Designing a minibinder against the transcriptional regulator AdhR

How can a small helical protein fit a surface where nonpolar side chains lie beside positively charged arginines? That is the problem posed by this mostly helical site on AdhR, an HTH-type transcriptional regulator from Rhodobacterales. All structures and binding effects here are computed, not measured in a laboratory.

Target sequence: MKIAEAAAESDLSADTIRFYEREGLVGPIARSPDGHRAFSAKDLRWLRLFERLRSTGMPLNEMRRYAELARSGDATLALRKAMLVRHQHRLEHQQSRINACRTLIEEKIVLYTQQEEQSQKEQLP

Starting binder, 70 residues: NAEIFEAAVEFMDKILEEALAEGFSEEELDALHYEMIDAVREDPRGFKRRFRRILRRARPRHRLRRLLNQ

Structure prediction before any mutation:
């Protein structure tokens, strides 16, 4: 799979994929005989993971540490799991904030709808 | 060693739970967690000593140091 296809499959730009390889988050990526990057299924799984982690707020330094721990082998599994559990907590916190905002907006929309139906709008004091 | 890392994670979980109860912000918890992960990675057998150093640098208003004396 060439870099353009890998970008489409991972929701990353080609420049971001090259950056991730340079930073050690993925790769090194194999080269085909014509010199182009040849992405494996494993490479794509890593790219998709990092796209999801980064887009939901995992700091780059944590992603770097996670990748380093993964390369160190199975002994670091507990540490890698702990990092993902912490990110799961970030996701739960984000969801709670979104839900609170939705509730507030729904209340405002109901209020403004009622004011429109009364054919009168109150002026601020 | 996998066993050391598992033990370190259990200790980190207790520290984060206590820090949350003492009013650490989510940003403070994230920083603390990352520093502990890094410390265990750098010195697996000495992680308790490393954690004590990390907690001593925490703001004085936080009372986490007693966990490290157990």
């Amino acid at each position: 799979m060439k870099i353009a296809e890998a970008a489409a499959e991972s929701d990353l730009s080609a420049d971001t994929i090259r950056f991730y390889e340079r930073e050690g988050l993925v790769g090194p990526i194999a080269r085909s005989p014509d010199g182009h990057r040849a992405f494996s299924a494993k490479d794509l799984r890593w790219l998709r993971l990092f796209e999801r982690l980064r887009s939901t707020g995992m700091p780059l330094n944590e992603m770097r540490r996670y990748a380093e721990l993964a390369r160190s082998g199975d002994a670091t599994l507990a540490l890698r799991k702990a990092m993902l559990v912490r990110h799961q907590h970030r996701l739960e916190h984000q969801q709670s904030r979104i839900n609170a905002c939705r509730t507030l907006i729904e209340e405002k929309i109901v209020l403004y709808t009622q004011q429109e139906e009364q054919s009168q709008k109150e002026q601020l004091p | 060693n996998a066993e050391i890392f598992e033990a370190a994670v259990e200790f980190m979980d207790k520290i984060l739970e206590e820090a949350l109860a003492e009013g650490f912000s989510e940003e403070e918890l994230d920083a603390l967690h990352y520093e502990m992960i890094d410390a265990v990675r750098e010195d697996p057998r000495g992680f308790k000593r490393r954690f004590r150093r990390i907690l001593r640098r925490a703001r004085p208003r936080h009372r986490l140091r007693r966990l490290l004396n157990q």

At the start, F5 and V9 in the binder's helix 1 and I37 and V40 in its helix 2 gather around target L79. Also in helix 2, E26, D30 and H33 face target R86, Y34 rests on target N61 and E62, and D38 and R41 lie by target R65. Each step changes the reference, meaning the best binder so far, and is judged against it.

1. Is a gain, a loss or no change predicted from L29R/D30K/R41S? Result: A large loss, with no reliable placement of the binder. In the reference, L29 grazes target R86, D30 forms salt bridges with target R86 and R90, and R41 pairs with target E68. New positive charges at 29 and 30 may repel the arginines, though no single change is isolated. The starting design remains the reference.

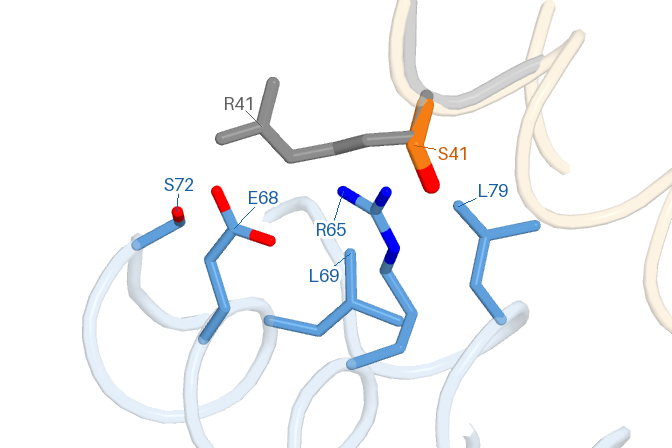
R41S, laid onto the earlier pose near target R65, E68 and L69, with the old side chain gray, the new one orange and target residues blue. Only one of the repeated predictions is pictured each time, with dashes for its possible hydrogen bonds; a bond that most other predictions lack is treated as absent in the text.

2. Would E26Y be expected to tighten or loosen the grip on the target? Result: Loosen it greatly. Binder E26 forms a salt bridge with target R86, hydrogen-bonds to H89 and lies against H93. The variant has no dependable bound structure, perhaps because a bulky ring suits this polar spot poorly. The change is dropped.

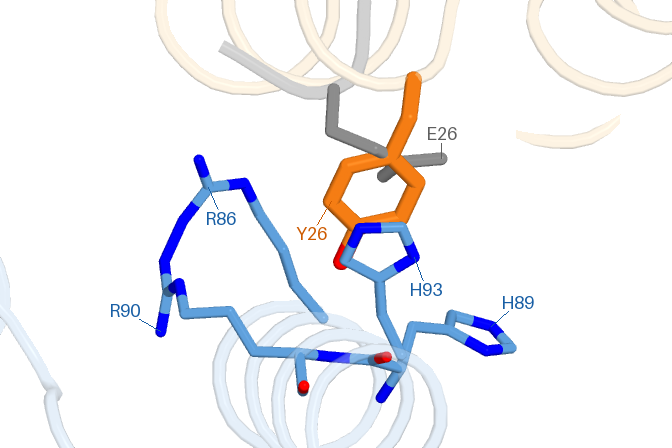
E26Y beside target R86, H89, R90 and H93.

3. In the computational model, does E26D/I37F/R41K tighten or loosen the complex? Result: It loosens the complex sharply, leaving its geometry uncertain. All charges are preserved, so shape or reach probably matters. Phenylalanine could crowd target L79 and M83, where binder I37 fits, but the shorter acid and the lysine may contribute too. The reference stands.

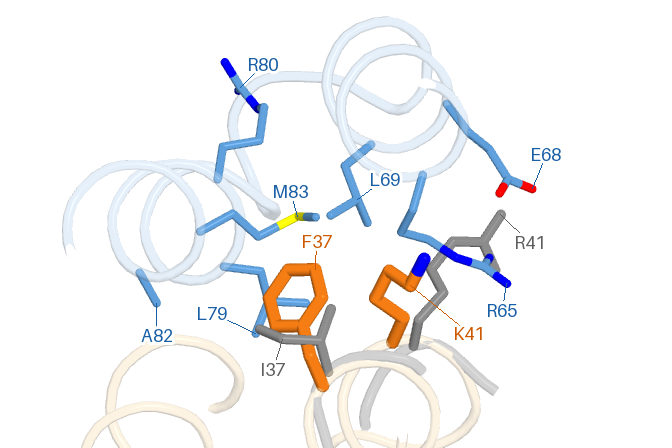
I37F and R41K, laid onto the earlier pose near target R65, E68, L79 and M83.

4. Gain, loss or no change in predicted binding from E26K? Result: A large loss, and the binder cannot be placed reliably. The acid that pairs with target R86 becomes a positive side chain, plausibly turning attraction into repulsion. Binder E26 stays.

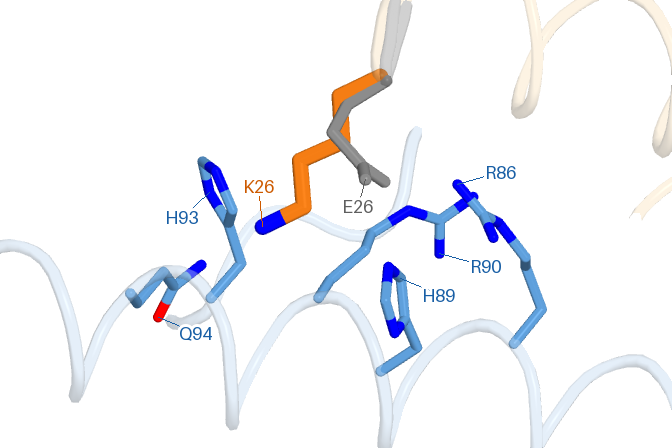
E26K, laid onto the earlier pose near target R86, H89, R90 and H93.

5. Would F5R tighten or loosen the modelled grip? Result: Loosen it greatly. Binder F5 covers target A75 and T76, in a loop, and nearby L79. With arginine, no convincing complex emerges, which suggests that this uncharged patch accommodates a long, charged side chain poorly. The change is discarded.

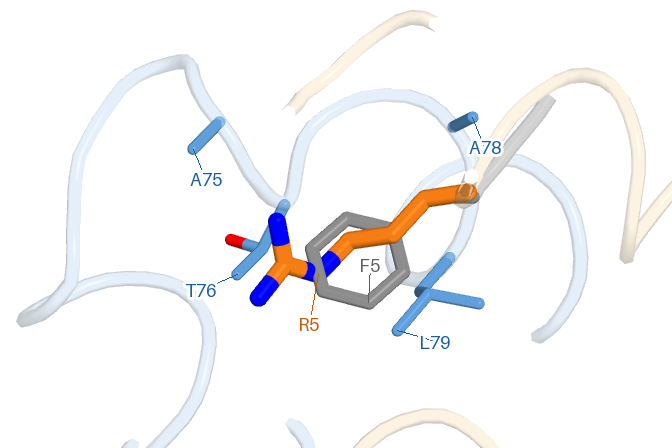
F5R beside target A75, T76, A78 and L79.

6. Does E26Q tighten or loosen the computed complex? Result: Neither; it fares about the same. Glutamine replaces the salt bridge to target R86 with a hydrogen bond and gives up the H89 and H93 contacts, while binder H33 gains contact with target A82. A neutral polar group apparently can stand in for the charge here. The reference keeps E26.

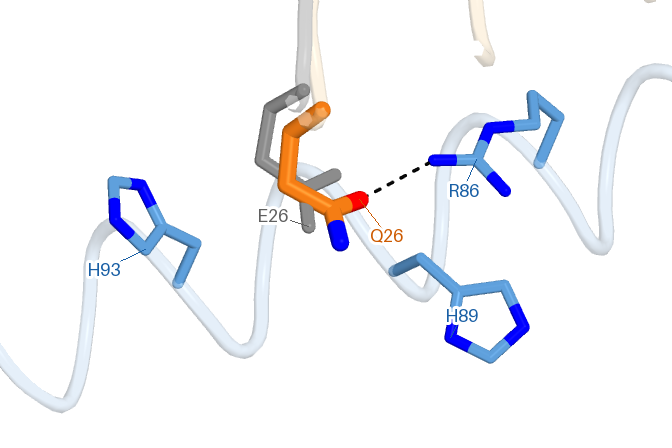
E26Q beside target R86, H89 and H93.

7. Does the model give a gain, a loss or no change for V9K/E26P/Y34R? Result: A large loss, without a trustworthy pose. Lysine brings charge to where binder V9 meets target A78, L79 and A82, proline may distort helix 2, and arginine replaces the ring lying on target N61 and E62. Any of these could be responsible, and none is kept.

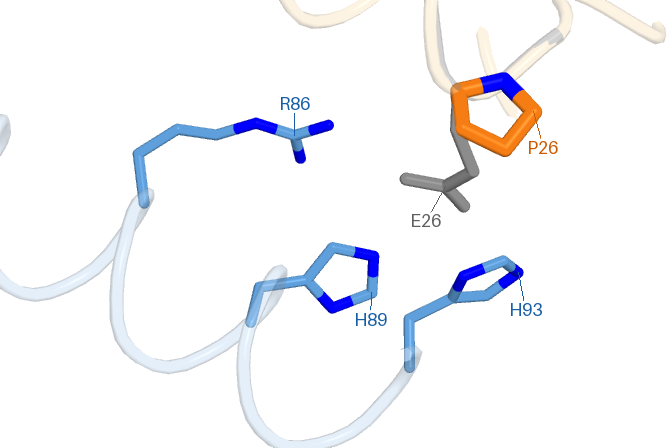
E26P, laid onto the earlier pose near target R86, H89 and H93.

8. Would F5G/H33W/Y34L/V40M be predicted to tighten or loosen the hold on AdhR? Result: Loosen it greatly, with no clear bound arrangement. The binder loses its rings at 5 and 34, while larger side chains replace H33, against target R86, and V40, against target L79. A mixture of gaps and crowding is plausible, but the effects cannot be separated. The reference is unchanged.

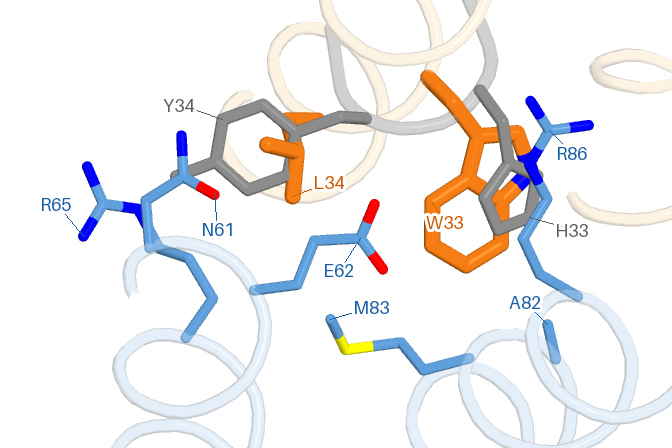
H33W and Y34L beside target N61, E62, R65, A82, M83 and R86.

9. In the model, does V9L/H33D/I37V tighten or loosen the complex? Result: It loosens the complex severely, and the binder's position becomes uncertain. An aspartate near target R86 looks attractive, but it comes with the resizing of binder V9 and I37, both touching target L79. Disturbed packing there, or the loss of the histidine, may outweigh any attraction. The set is dropped.

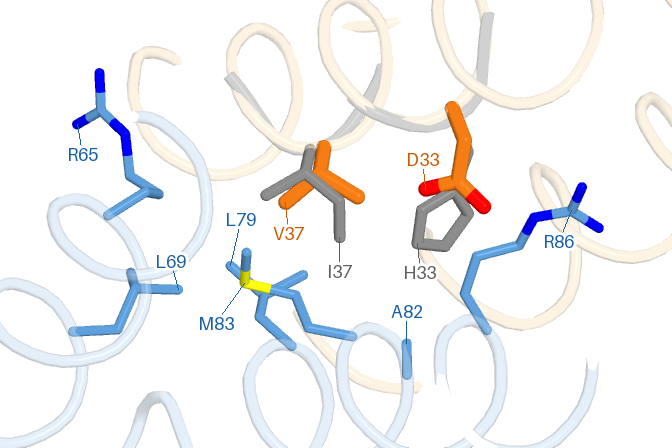
I37V and H33D, laid onto the earlier pose near target L79, A82, M83 and R86.

10. Is the computed effect of D30Q/H33Q/D38Y/V40L a gain, a loss or no change? Result: A large loss, with no dependable complex to inspect. The binder gives up D30, paired with target R86 and R90, and D38, paired with target R65. Removing both acids may be costly, although the changes at 33 and 40 could also spoil the fit. The reference holds.

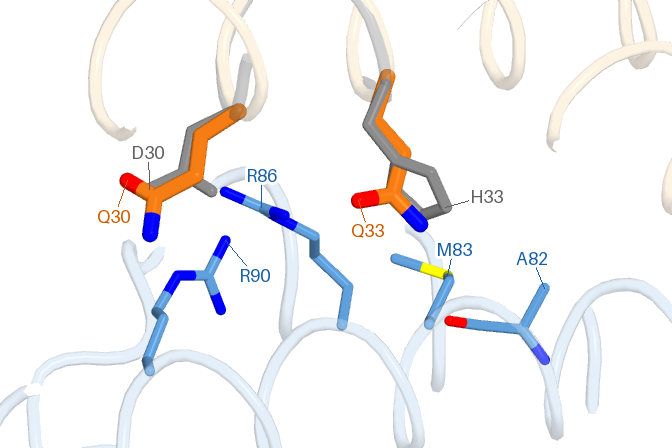
H33Q and D30Q, laid onto the earlier pose near target A82, M83, R86 and R90.

11. Would A2M/E26Y/D38W tighten or loosen the predicted grip? Result: Loosen it greatly. Binder M2 settles against target A75, Y26 against target H93 and W38 against target R65, and binder Y34 adds hydrogen bonds to target N61 and R65. However, the salt bridges from positions 26 and 38 vanish, and the new contacts apparently do not make up for those polar pairings. Nothing carries forward.

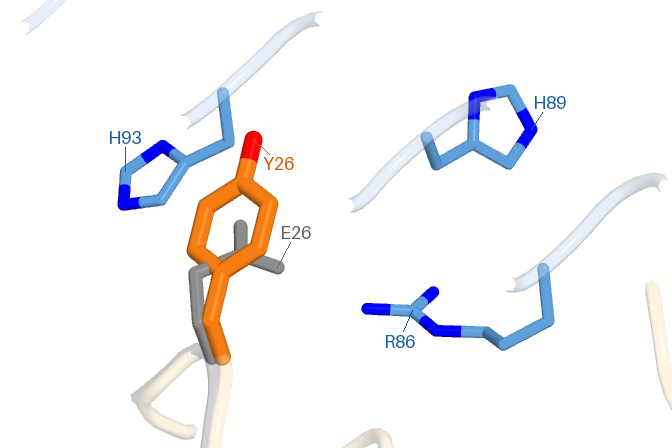
E26Y beside target R86, H89 and H93.

12. Does V40R tighten or loosen the modelled complex? Result: It loosens the complex sharply, leaving no reliable pose. Binder V40 rests on target L79, and arginine is probably too long and too polar for that hydrocarbon contact. Valine stays.

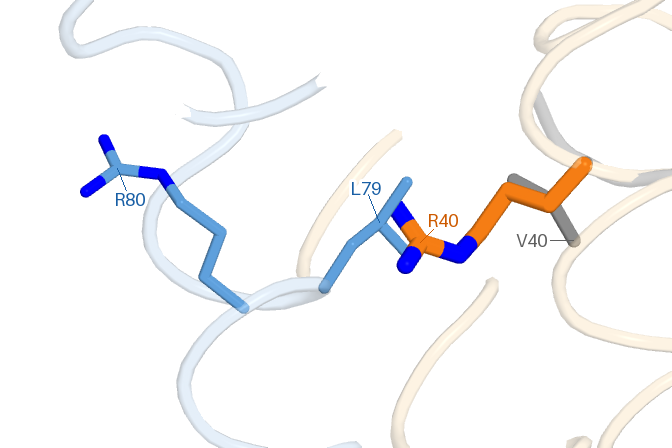
V40R, laid onto the earlier pose near target L79 and R80.

13. Gain, loss or no change in predicted affinity from R41V? Result: A gain. Binder R41 forms a salt bridge with target E68 and touches L69, but also holds its positive charge close to target R65. Valine keeps only the packing against R65. Relief of repulsion seems to be worth more than the lost contacts, and this design becomes the reference.

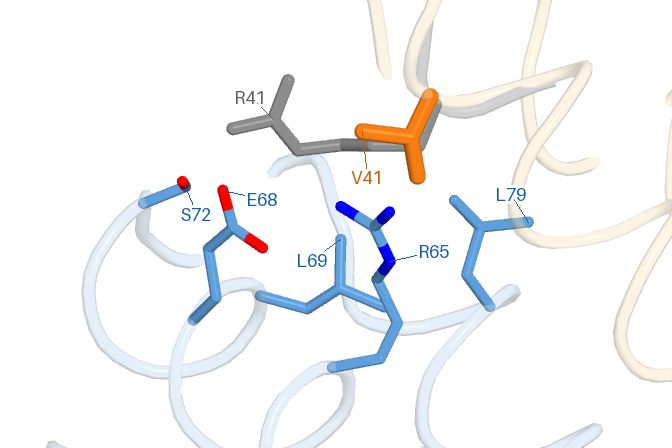
R41V beside target R65, E68 and L69.

14. Would F5N/D30N/Y34F/R56E be expected to tighten or loosen the grip? Result: Tighten it. Binder N5 loses the ring's contact with target T76, but hydrogen-bonds to the backbone of A75 and still touches L79. Binder N30 trades its salt bridges for a hydrogen bond to target R86. Lacking the hydroxyl, binder F34 packs against target R65 and M83 as well as N61 and E62, and binder H33 reaches target A82. E56, in the binder's helix 3, makes no lasting target contact. The backbone bond and broader packing may help, but credit belongs to the whole set, which enters the reference.

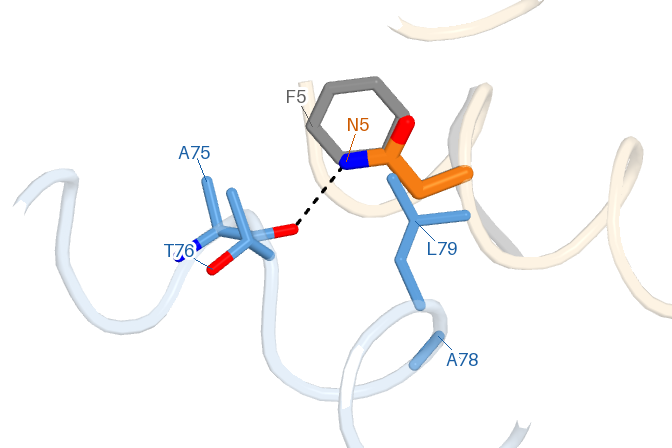
F5N beside target A75, T76, A78 and L79.

15. In the computation, does N1W/A2Y/N5L/N30D tighten or loosen the complex? Result: It loosens the complex greatly, even though binder D30 regains its salt bridges to target R86 and R90. The new rings at 1 and 2 only brush the target. Binder L5 touches target T76 and L79, but its side chain cannot hydrogen-bond to A75. Binder H33 and I37 also lose contact with target M83 and L79, respectively. These losses may outweigh the restored charge, and the step 14 design remains the reference.

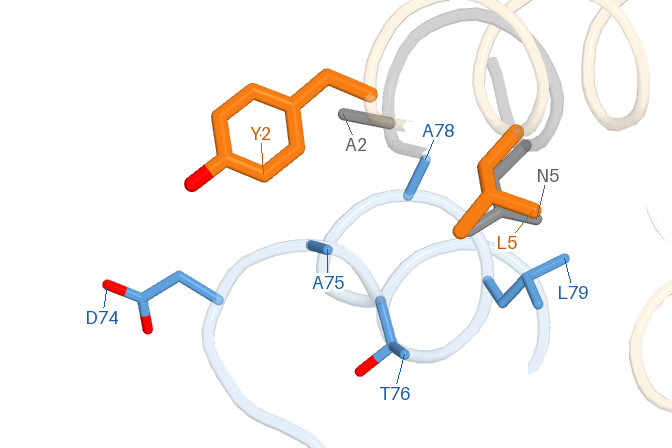
N5L and A2Y beside target D74, A75, T76 and L79.

16. Is a gain, a loss or no change predicted from A2G/L16K/E26D? Result: A large loss. Binder K16 puts a positive charge near target R86, while the shorter D26 loses the salt bridge to that arginine and only skims target H93. Binder H33 gains a hydrogen bond to the backbone of target A82 but leaves M83. Glycine may also destabilize the start of helix 1. Poorer charge pairing is a plausible cause, though not an isolated one, and the reference stands.

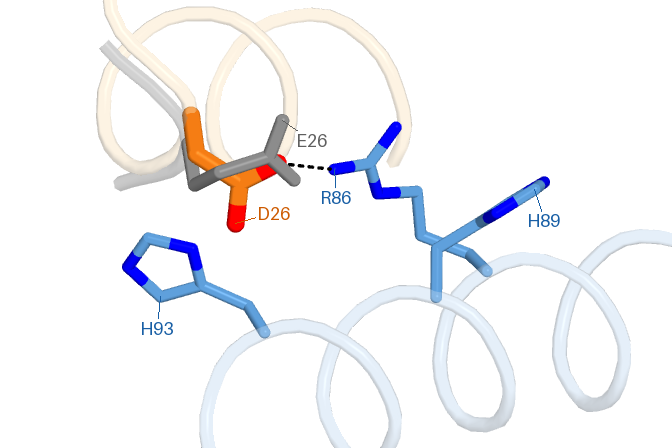
E26D beside target R86, H89 and H93.

17. Would E26D/N30S/D38E tighten or loosen the modelled grip? Result: Tighten it. Here binder D26 keeps both the salt bridge to target R86 and the contact with H93, so the shorter acid can reach in this setting. Binder S30 hydrogen-bonds to target R90 as well as R86, binder E38 preserves the salt bridge to target R65, and binder E6 now touches target A78. A better fit to the arginines may explain the gain, which the changes share. All are kept.

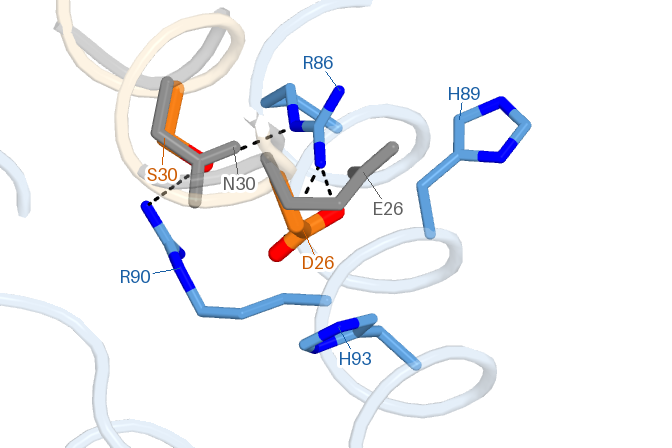
E26D and N30S beside target R86, H89, R90 and H93.

The best design overall comes from step 17 and carries F5N/E26D/D30S/Y34F/D38E/R41V/R56E relative to the start. It is predicted to bind far better than the starting design, with a confidently modelled interface.

Final sequence: NAEINEAAVEFMDKILEEALAEGFSDEELSALHFEMIEAVVEDPRGFKRRFRRILERARPRHRLRRLLNQ

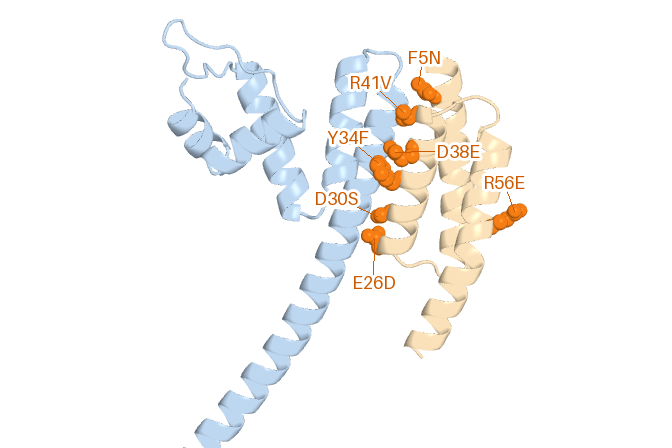
The whole final complex, with the target pale blue, the binder pale orange and side chains that differ from the start as orange spheres.

What does AdhR want from a binder? The predictions favor a compact nonpolar centre, with binder V9, I37 and V40 around target L79, and H33 and F34 reaching target M83. Around it they favor polar partners: asparagine at 5 for the backbone of target A75, an acid at 26 for target R86 (glutamine is tolerated), a small hydrogen-bonding residue at 30 for target R86 and R90, and an acid at 38 for target R65. At 41, uncharged valine does better than arginine. That is the only gain traced to a single change, so the other substitutions are supported only in combination.

The predictions argue against arginine at 5 or 40, lysine or tyrosine at 26 and, more broadly, positive charge facing the target's arginines. Enlarging the central nonpolar side chains also looks unfavorable, although that evidence comes only from combined changes.